Changing a nanobody against a Nocardioides HARE-type domain

The target was an HTH HARE-type domain-containing protein from Nocardioides, possibly a single domain of a larger chain. The site comprised helical surface, an adjoining strand and nearby loops, including the proline-rich N-terminal stretch.

Target sequence: MPMPPPNPTTDGRSDPQTRHEVQQVVRALREEGPAPVTRLEEVLGARFWDDGRFEHAVAVALTEGLVRRGTDGALASS

Starting nanobody: QVQLVESGGGLVQPGGSLRLSCAASGFVFSNVGMSWVRQAPGEGFEWVSSIDDGGRVSDGDSAKGRFTTSRDDAKNTLYLQMSNLQPEDTGVYYCATSLEMHGILRFFSWGQGTQVTVSS

Here is the predicted structure of the unmutated complex.
Amino acid sequence: MPMPPPNPTTDGRSDPQTRHEVQQVVRALREEGPAPVTRLEEVLGARFWDDGRFEHAVAVALTEGLVRRGTDGALASS
Amino acid sequence: QVQLVESGGGLVQPGGSLRLSCAASGFVFSNVGMSWVRQAPGEGFEWVSSIDDGGRVSDGDSAKGRFTTSRDDAKNTLYLQMSNLQPEDTGVYYCATSLEMHGILRFFSWGQGTQVTVSS
């Protein structure tokens, strides 16, 4: 399936929906402690998020250093 | 804020080699996976390779046996060493931040790309 073309001036990280979703990811990990992605998905009800939104929020959190991935693949708040 | 700048492209003859670089800034490079993606003229995007935050590499069919992907987290740089280039490798090569979940690879931030042309 083709991907959309690159957009170097738009990153989607600063819009209010993205900021809220990132904060939800970080908060869940602060409360849960380190957790596999599947546990985080359960806690946040990720199956009810629009497609790709959860993955994007996790990617932004990692990019910004708010979340890190351990050697076992579990996510943790930084 | 996130900035990815590819370099190292150019014109080479078939059988030649090139080393592409992707200089990253404005984010925690060591926390994220990175990928190389290419687009030939008039074609869609083709995944070339990925390297995760632990240094584990996955190669697409086009890369196997010919391309080597690496990262230097101290320099915030992603590399693609290409060898035995053929005309079919012609295209624009992009670096991107990426994340794999449940076997699905997604791309988030992209560079502007660097042109690779393989021609006699």

Numbering runs sequentially along each chain and follows no antibody scheme. All structures and all shifts in binding were computational predictions, and none was checked by measurement. Each variant was built on and ranked against the template, meaning the best design so far. Changes were always to the binder, and were carried forward only where a new template is noted.

N31V replaced a CDR1 asparagine that hydrogen-bonded to the backbone of target L62 and V67 and lay against L62. The variant ranked far lower, and no reliable binding pose emerged. Valine's side chain cannot hydrogen-bond, so it probably left those backbone groups without a partner.

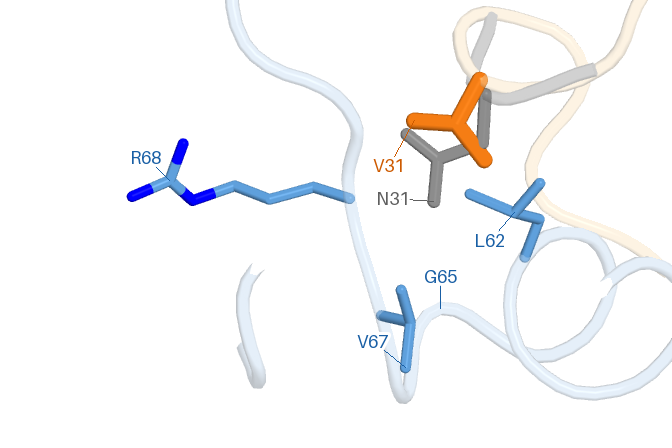
N31V laid onto the template's pose near target L62 and V67, with the old side chain gray, the new one orange and target residues blue. In every panel, a dashed line is a polar contact in that particular model; the text goes by what most predictions agree on, which may be fewer bonds.

R106K and F107Y came together in CDR3. R106 had formed a salt bridge with target D51 and rested on E55, while F107 touched target M3. The pair ranked lower, with an uncertain pose. Lysine keeps the charge but lacks arginine's broad hydrogen-bonding head, a possible cause, though the two changes were not separated.

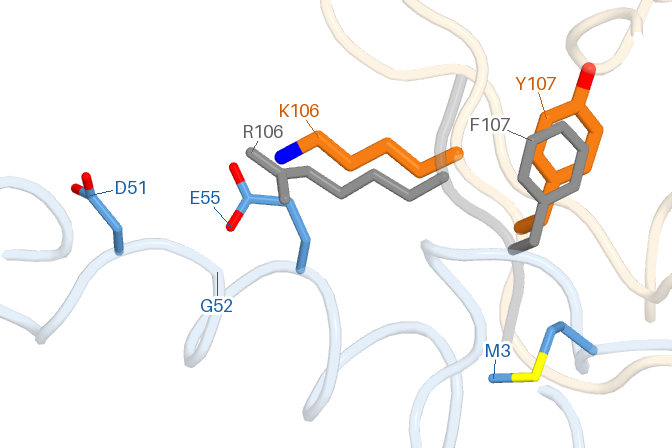
R106K and F107Y near target M3, D51 and E55.

M101I changed a CDR3 methionine that lay across target V37, F54, E55 and V58. This variant ranked higher and became the template. Isoleucine touched only V37 and E55, so added contact did not explain the gain. A stiffer, branched side chain may have steadied the loop while keeping it hydrophobic.

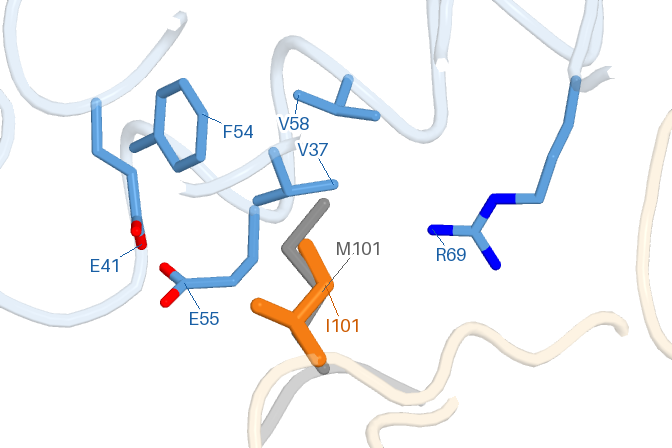
M101I among target V37, F54, E55 and V58.

F27Q, L99N and H102R were tried as a group. F27 in CDR1 had rested on target T63, L99 in CDR3 on target V58 and A59, and H102 had hydrogen-bonded to target E41. The result ranked far lower and could not be placed with confidence. Making two hydrophobic contacts polar was plausibly costly, but the arginine may also have contributed.

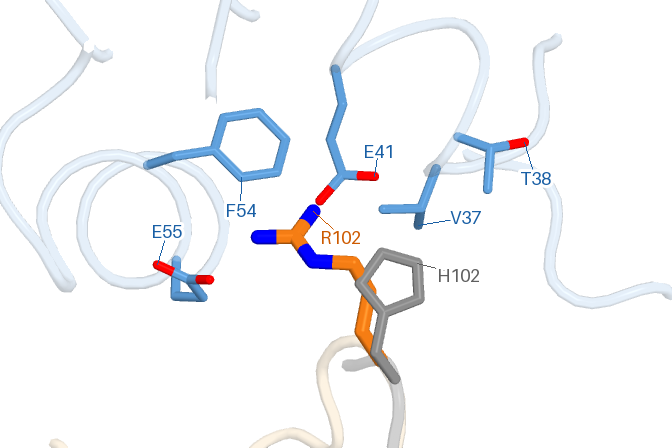
H102R laid onto the template's pose near target V37 and E41.

N31Y removed the asparagine's bonds to the target backbone at L62 and V67, and D53N neutralized a CDR2 aspartate that only grazed target R69 in this template. Together they ranked lower. Y31 lay against target G65, V67 and R68, and N53 touched R69 and bonded to its backbone. These contacts apparently did not repay the lost bonds or the lost charge.

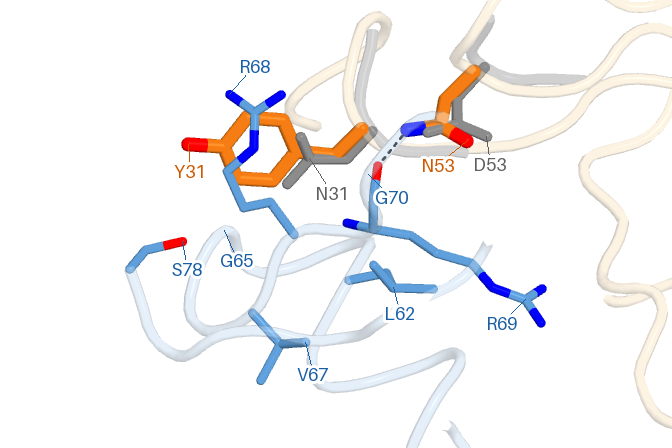
N31Y and D53N near target L62, V67, R68 and R69.

G26P altered a CDR1 glycine that brushed target R13, while F108V shortened a CDR3 residue lying on target E55, H56 and A59. The variant ranked far lower, without a dependable pose. Valine could hardly cover the same stretch of helix as a phenyl ring, and proline may have strained CDR1.

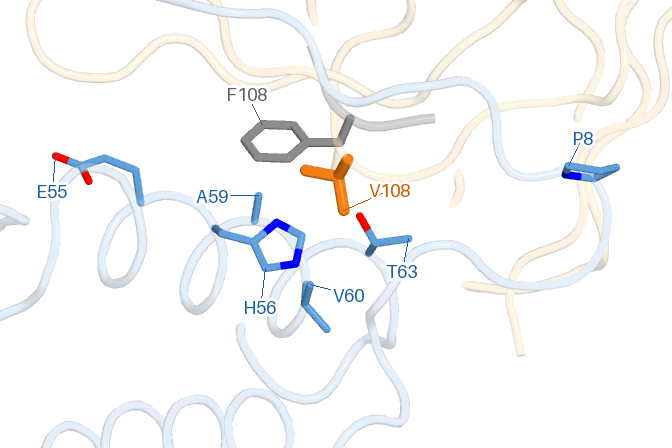
F108V near target E55, H56 and A59.

G103Y, F107Y and S109D changed three CDR3 residues that had no consistent target contact in the template. The combination ranked higher, and all three passed into the new template. D109 formed a salt bridge with target R13, Y107 touched target P2, and Y103 found no stable partner. The charge pair was an appealing explanation, though no change was tested alone.

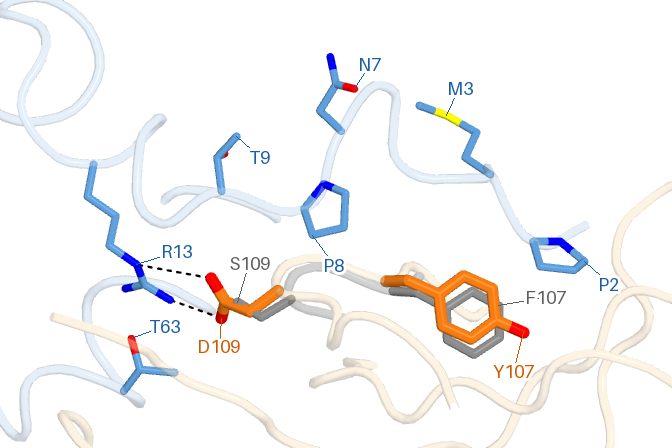
S109D and F107Y near target P2 and R13.

G54A added a methyl group to a CDR2 position with no lasting target contact. The ranking was essentially unchanged, and the template was kept. Alanine also stayed clear of the target, suggesting that the position had little bearing on the interface.

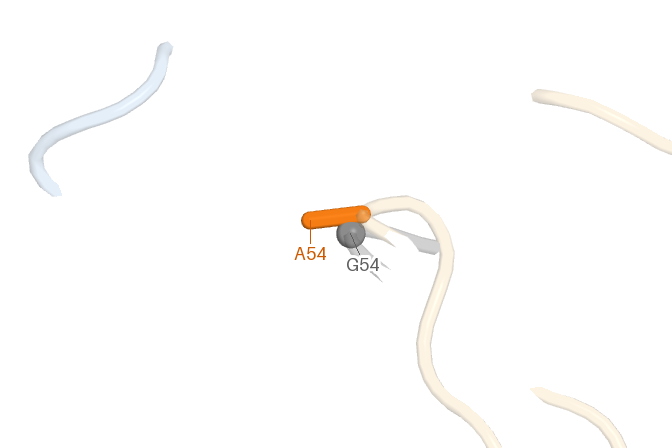
G54A, with no target residue close enough to draw.

L105V shortened a CDR3 leucine that likewise had no regular hold on the target. It ranked lower. Valine made no steady contact either, and binder L99 picked up target E55. The contacts did not account for the drop, which may have reflected altered loop shape.

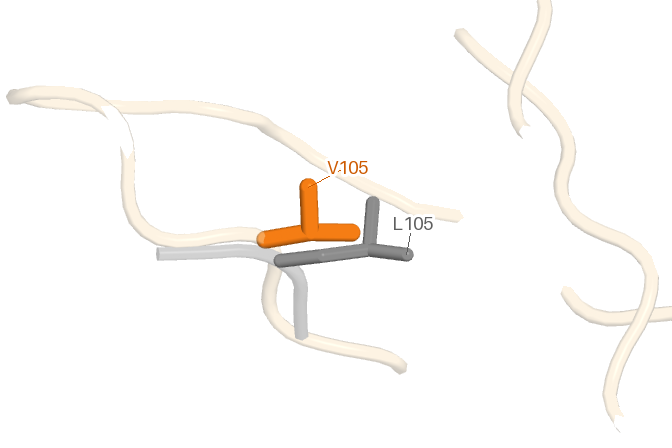
L105V, with no target residue within drawing range.

R106S removed the arginine that paired with target D51 and leaned on E55. The variant ranked lower, and serine made no lasting contact with the target. This isolated change suggested that the acidic patch rewarded a long, positively charged side chain.

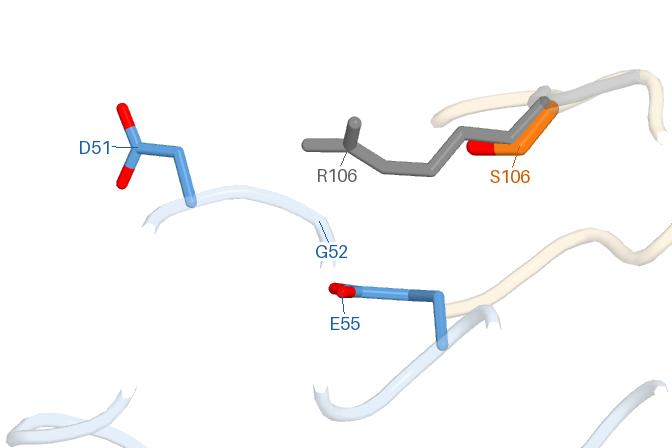
R106S near target D51, G52 and E55.

F29Y changed a CDR1 residue with no steady target contact, while Y107F and D109S restored starting residues where the template touched target P2 and paired with target R13. This set ranked far lower. F107 still touched P2 and Y29 engaged nothing consistently, but S109 and binder V2 were both out of contact with R13. That pointed toward the salt bridge, without excluding an effect of the other changes.

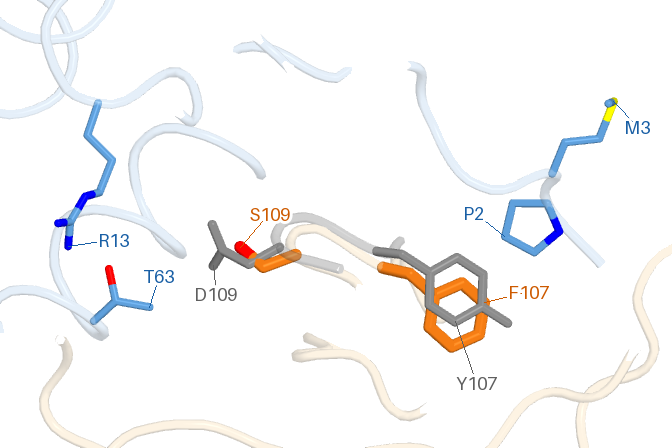
Y107F and D109S near target P2 and R13.

N31I replaced the asparagine bonded to the target backbone, and I101V trimmed the isoleucine on target V37 and E55. The pair ranked far lower and yielded no trustworthy pose. As with valine at 31, the missing hydrogen bonds were a likely cause, perhaps compounded by the smaller side chain at 101.

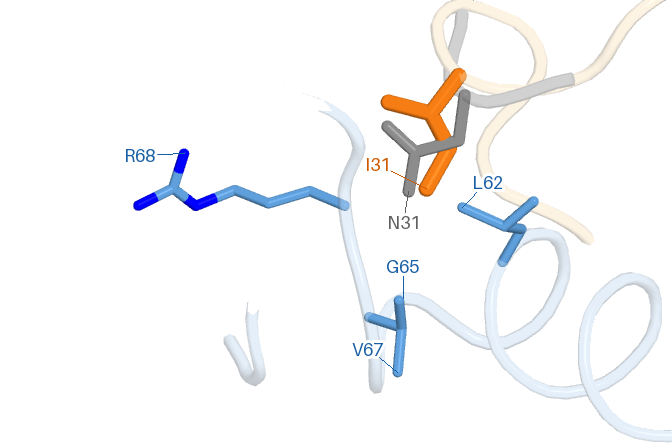
N31I laid onto the template's pose near target L62 and V67.

L105R, F108W and D109E all fell in CDR3. L105 had no steady partner, F108 covered target E55, H56 and A59, and D109 paired with target R13. The variant ranked far lower, and its placement was unresolved. A bulkier ring, a longer acid or a new positive charge could each have upset the fit.

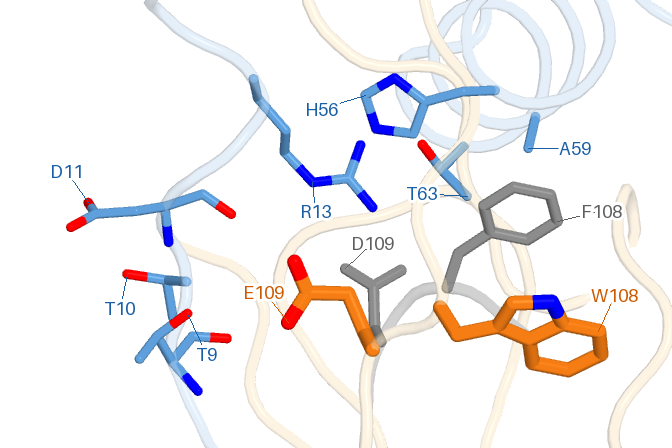
F108W and D109E laid onto the template's pose near target R13, H56 and A59.

F27L and I101P changed the residues resting on target T63 and on target V37 and E55, respectively. They ranked far lower. L27 still touched T63, but P101 lost hold of the target. Binder V2 left target R13, and binder V28 shifted its packing from target T63 to G65. Proline restricts the backbone and may have bent CDR3 away.

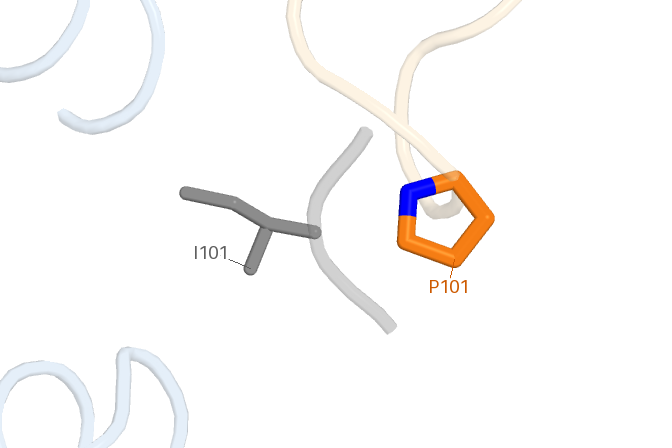
I101P with the old binder laid onto the new pose, and no target residue close enough to draw.

L99F enlarged the leucine seated on target V58 and A59. This single change ranked far lower. Phenylalanine left both partners and touched target L62 instead, suggesting that the ring did not fit where leucine had nestled against the helix.

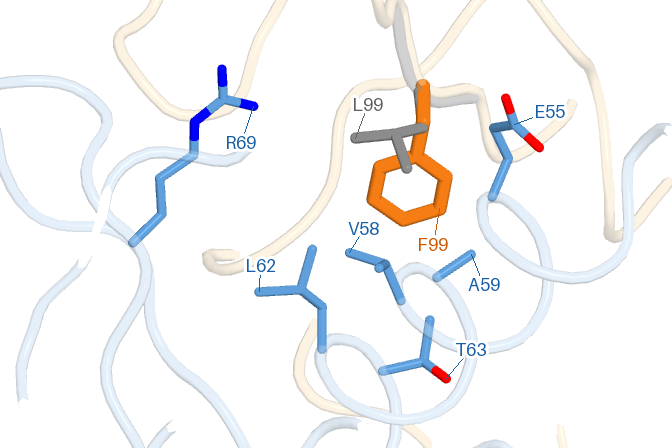
L99F near target V58, A59 and L62.

F27T replaced the ring on target T63, and I101V again shortened the residue on target V37 and E55. The two ranked far lower. T27 hydrogen-bonded to the backbone of T63, while V101 kept E55 but lost V37. Binder V2 again left target R13, and V28 traded target T63 for G65. Reduced hydrophobic coverage at either changed position may have outweighed the new bond.

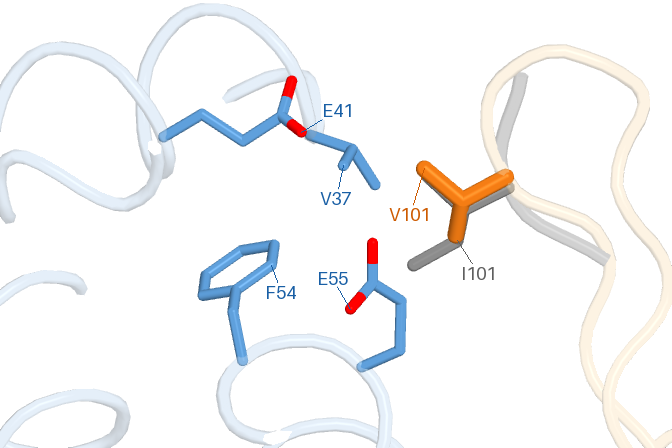
I101V near target V37 and E55.

F27L returned alongside V32I, both in CDR1, where F27 had touched target T63 and V32 target L62 and T63. This variant ranked higher and became the template. L27 kept T63, and I32 added A59 to valine's partners. Elsewhere, binder V28 gained target G65, L99 gained L62 and Y94 gained P6, while W110 lost P5. The extra carbon at 32 plausibly tightened packing, though credit could not be divided. Leucine's acceptability here also implicated proline in the earlier F27L and I101P pairing.

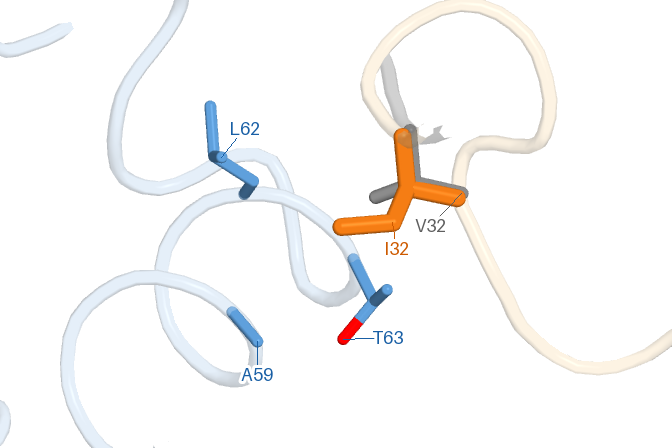
V32I against target A59, L62 and T63.

V28G removed a CDR1 side chain that touched target T63 and G65, at a residue whose backbone bonded to that of T63. The variant ranked far lower. The backbone bond survived, but the packing disappeared and binder N31 lost its bond to target V67. Valine probably both covered the surface and held the loop in position.

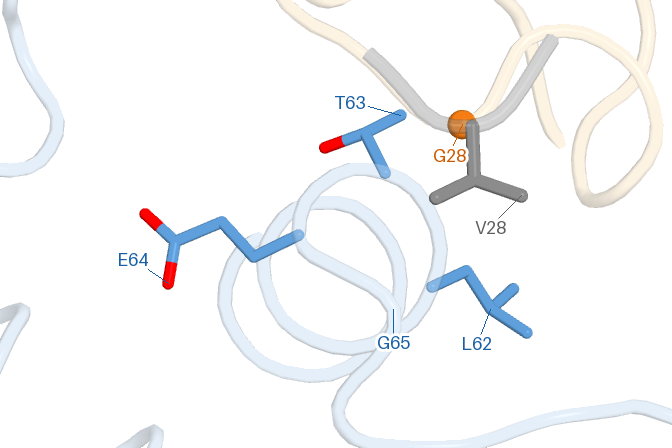
V28G near target T63 and G65.

The best design overall carried F27L, V32I, M101I, G103Y, F107Y and S109D. It ranked far higher than the start, with a confidently predicted interface.

Its sequence: QVQLVESGGGLVQPGGSLRLSCAASGLVFSNIGMSWVRQAPGEGFEWVSSIDDGGRVSDGDSAKGRFTTSRDDAKNTLYLQMSNLQPEDTGVYYCATSLEIHYILRYFDWGQGTQVTVSS

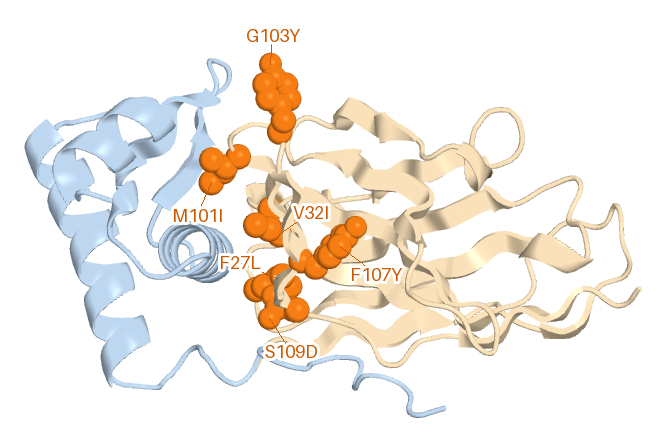
The final complex, with the target pale blue, the binder pale orange and side chains that differ from the start as orange spheres.

Against this target, the predictions favored well-fitted aliphatic side chains on the helical surface: valine at binder 28, leucine at 99 and isoleucine at 101, with leucine at 27 and isoleucine at 32 supported as a pair. Phenylalanine at 108 covered target E55, H56 and A59, although its replacements were never tested alone.

Around that core, they favored asparagine at 31 for the target backbone at L62 and V67, arginine at 106 for target D51 and E55, and probably aspartate at 109 for target R13. Binder H102 with target E41, and binder D53 with target R69, were modelled pairings of less certain weight. The clearest things to avoid were valine at 31, glycine at 28, phenylalanine at 99 and serine at 106, along with valine at 105, which ranked lower despite making no steady contact. Proline or valine at 101 also looked unfavorable, though only on the evidence of combined changes.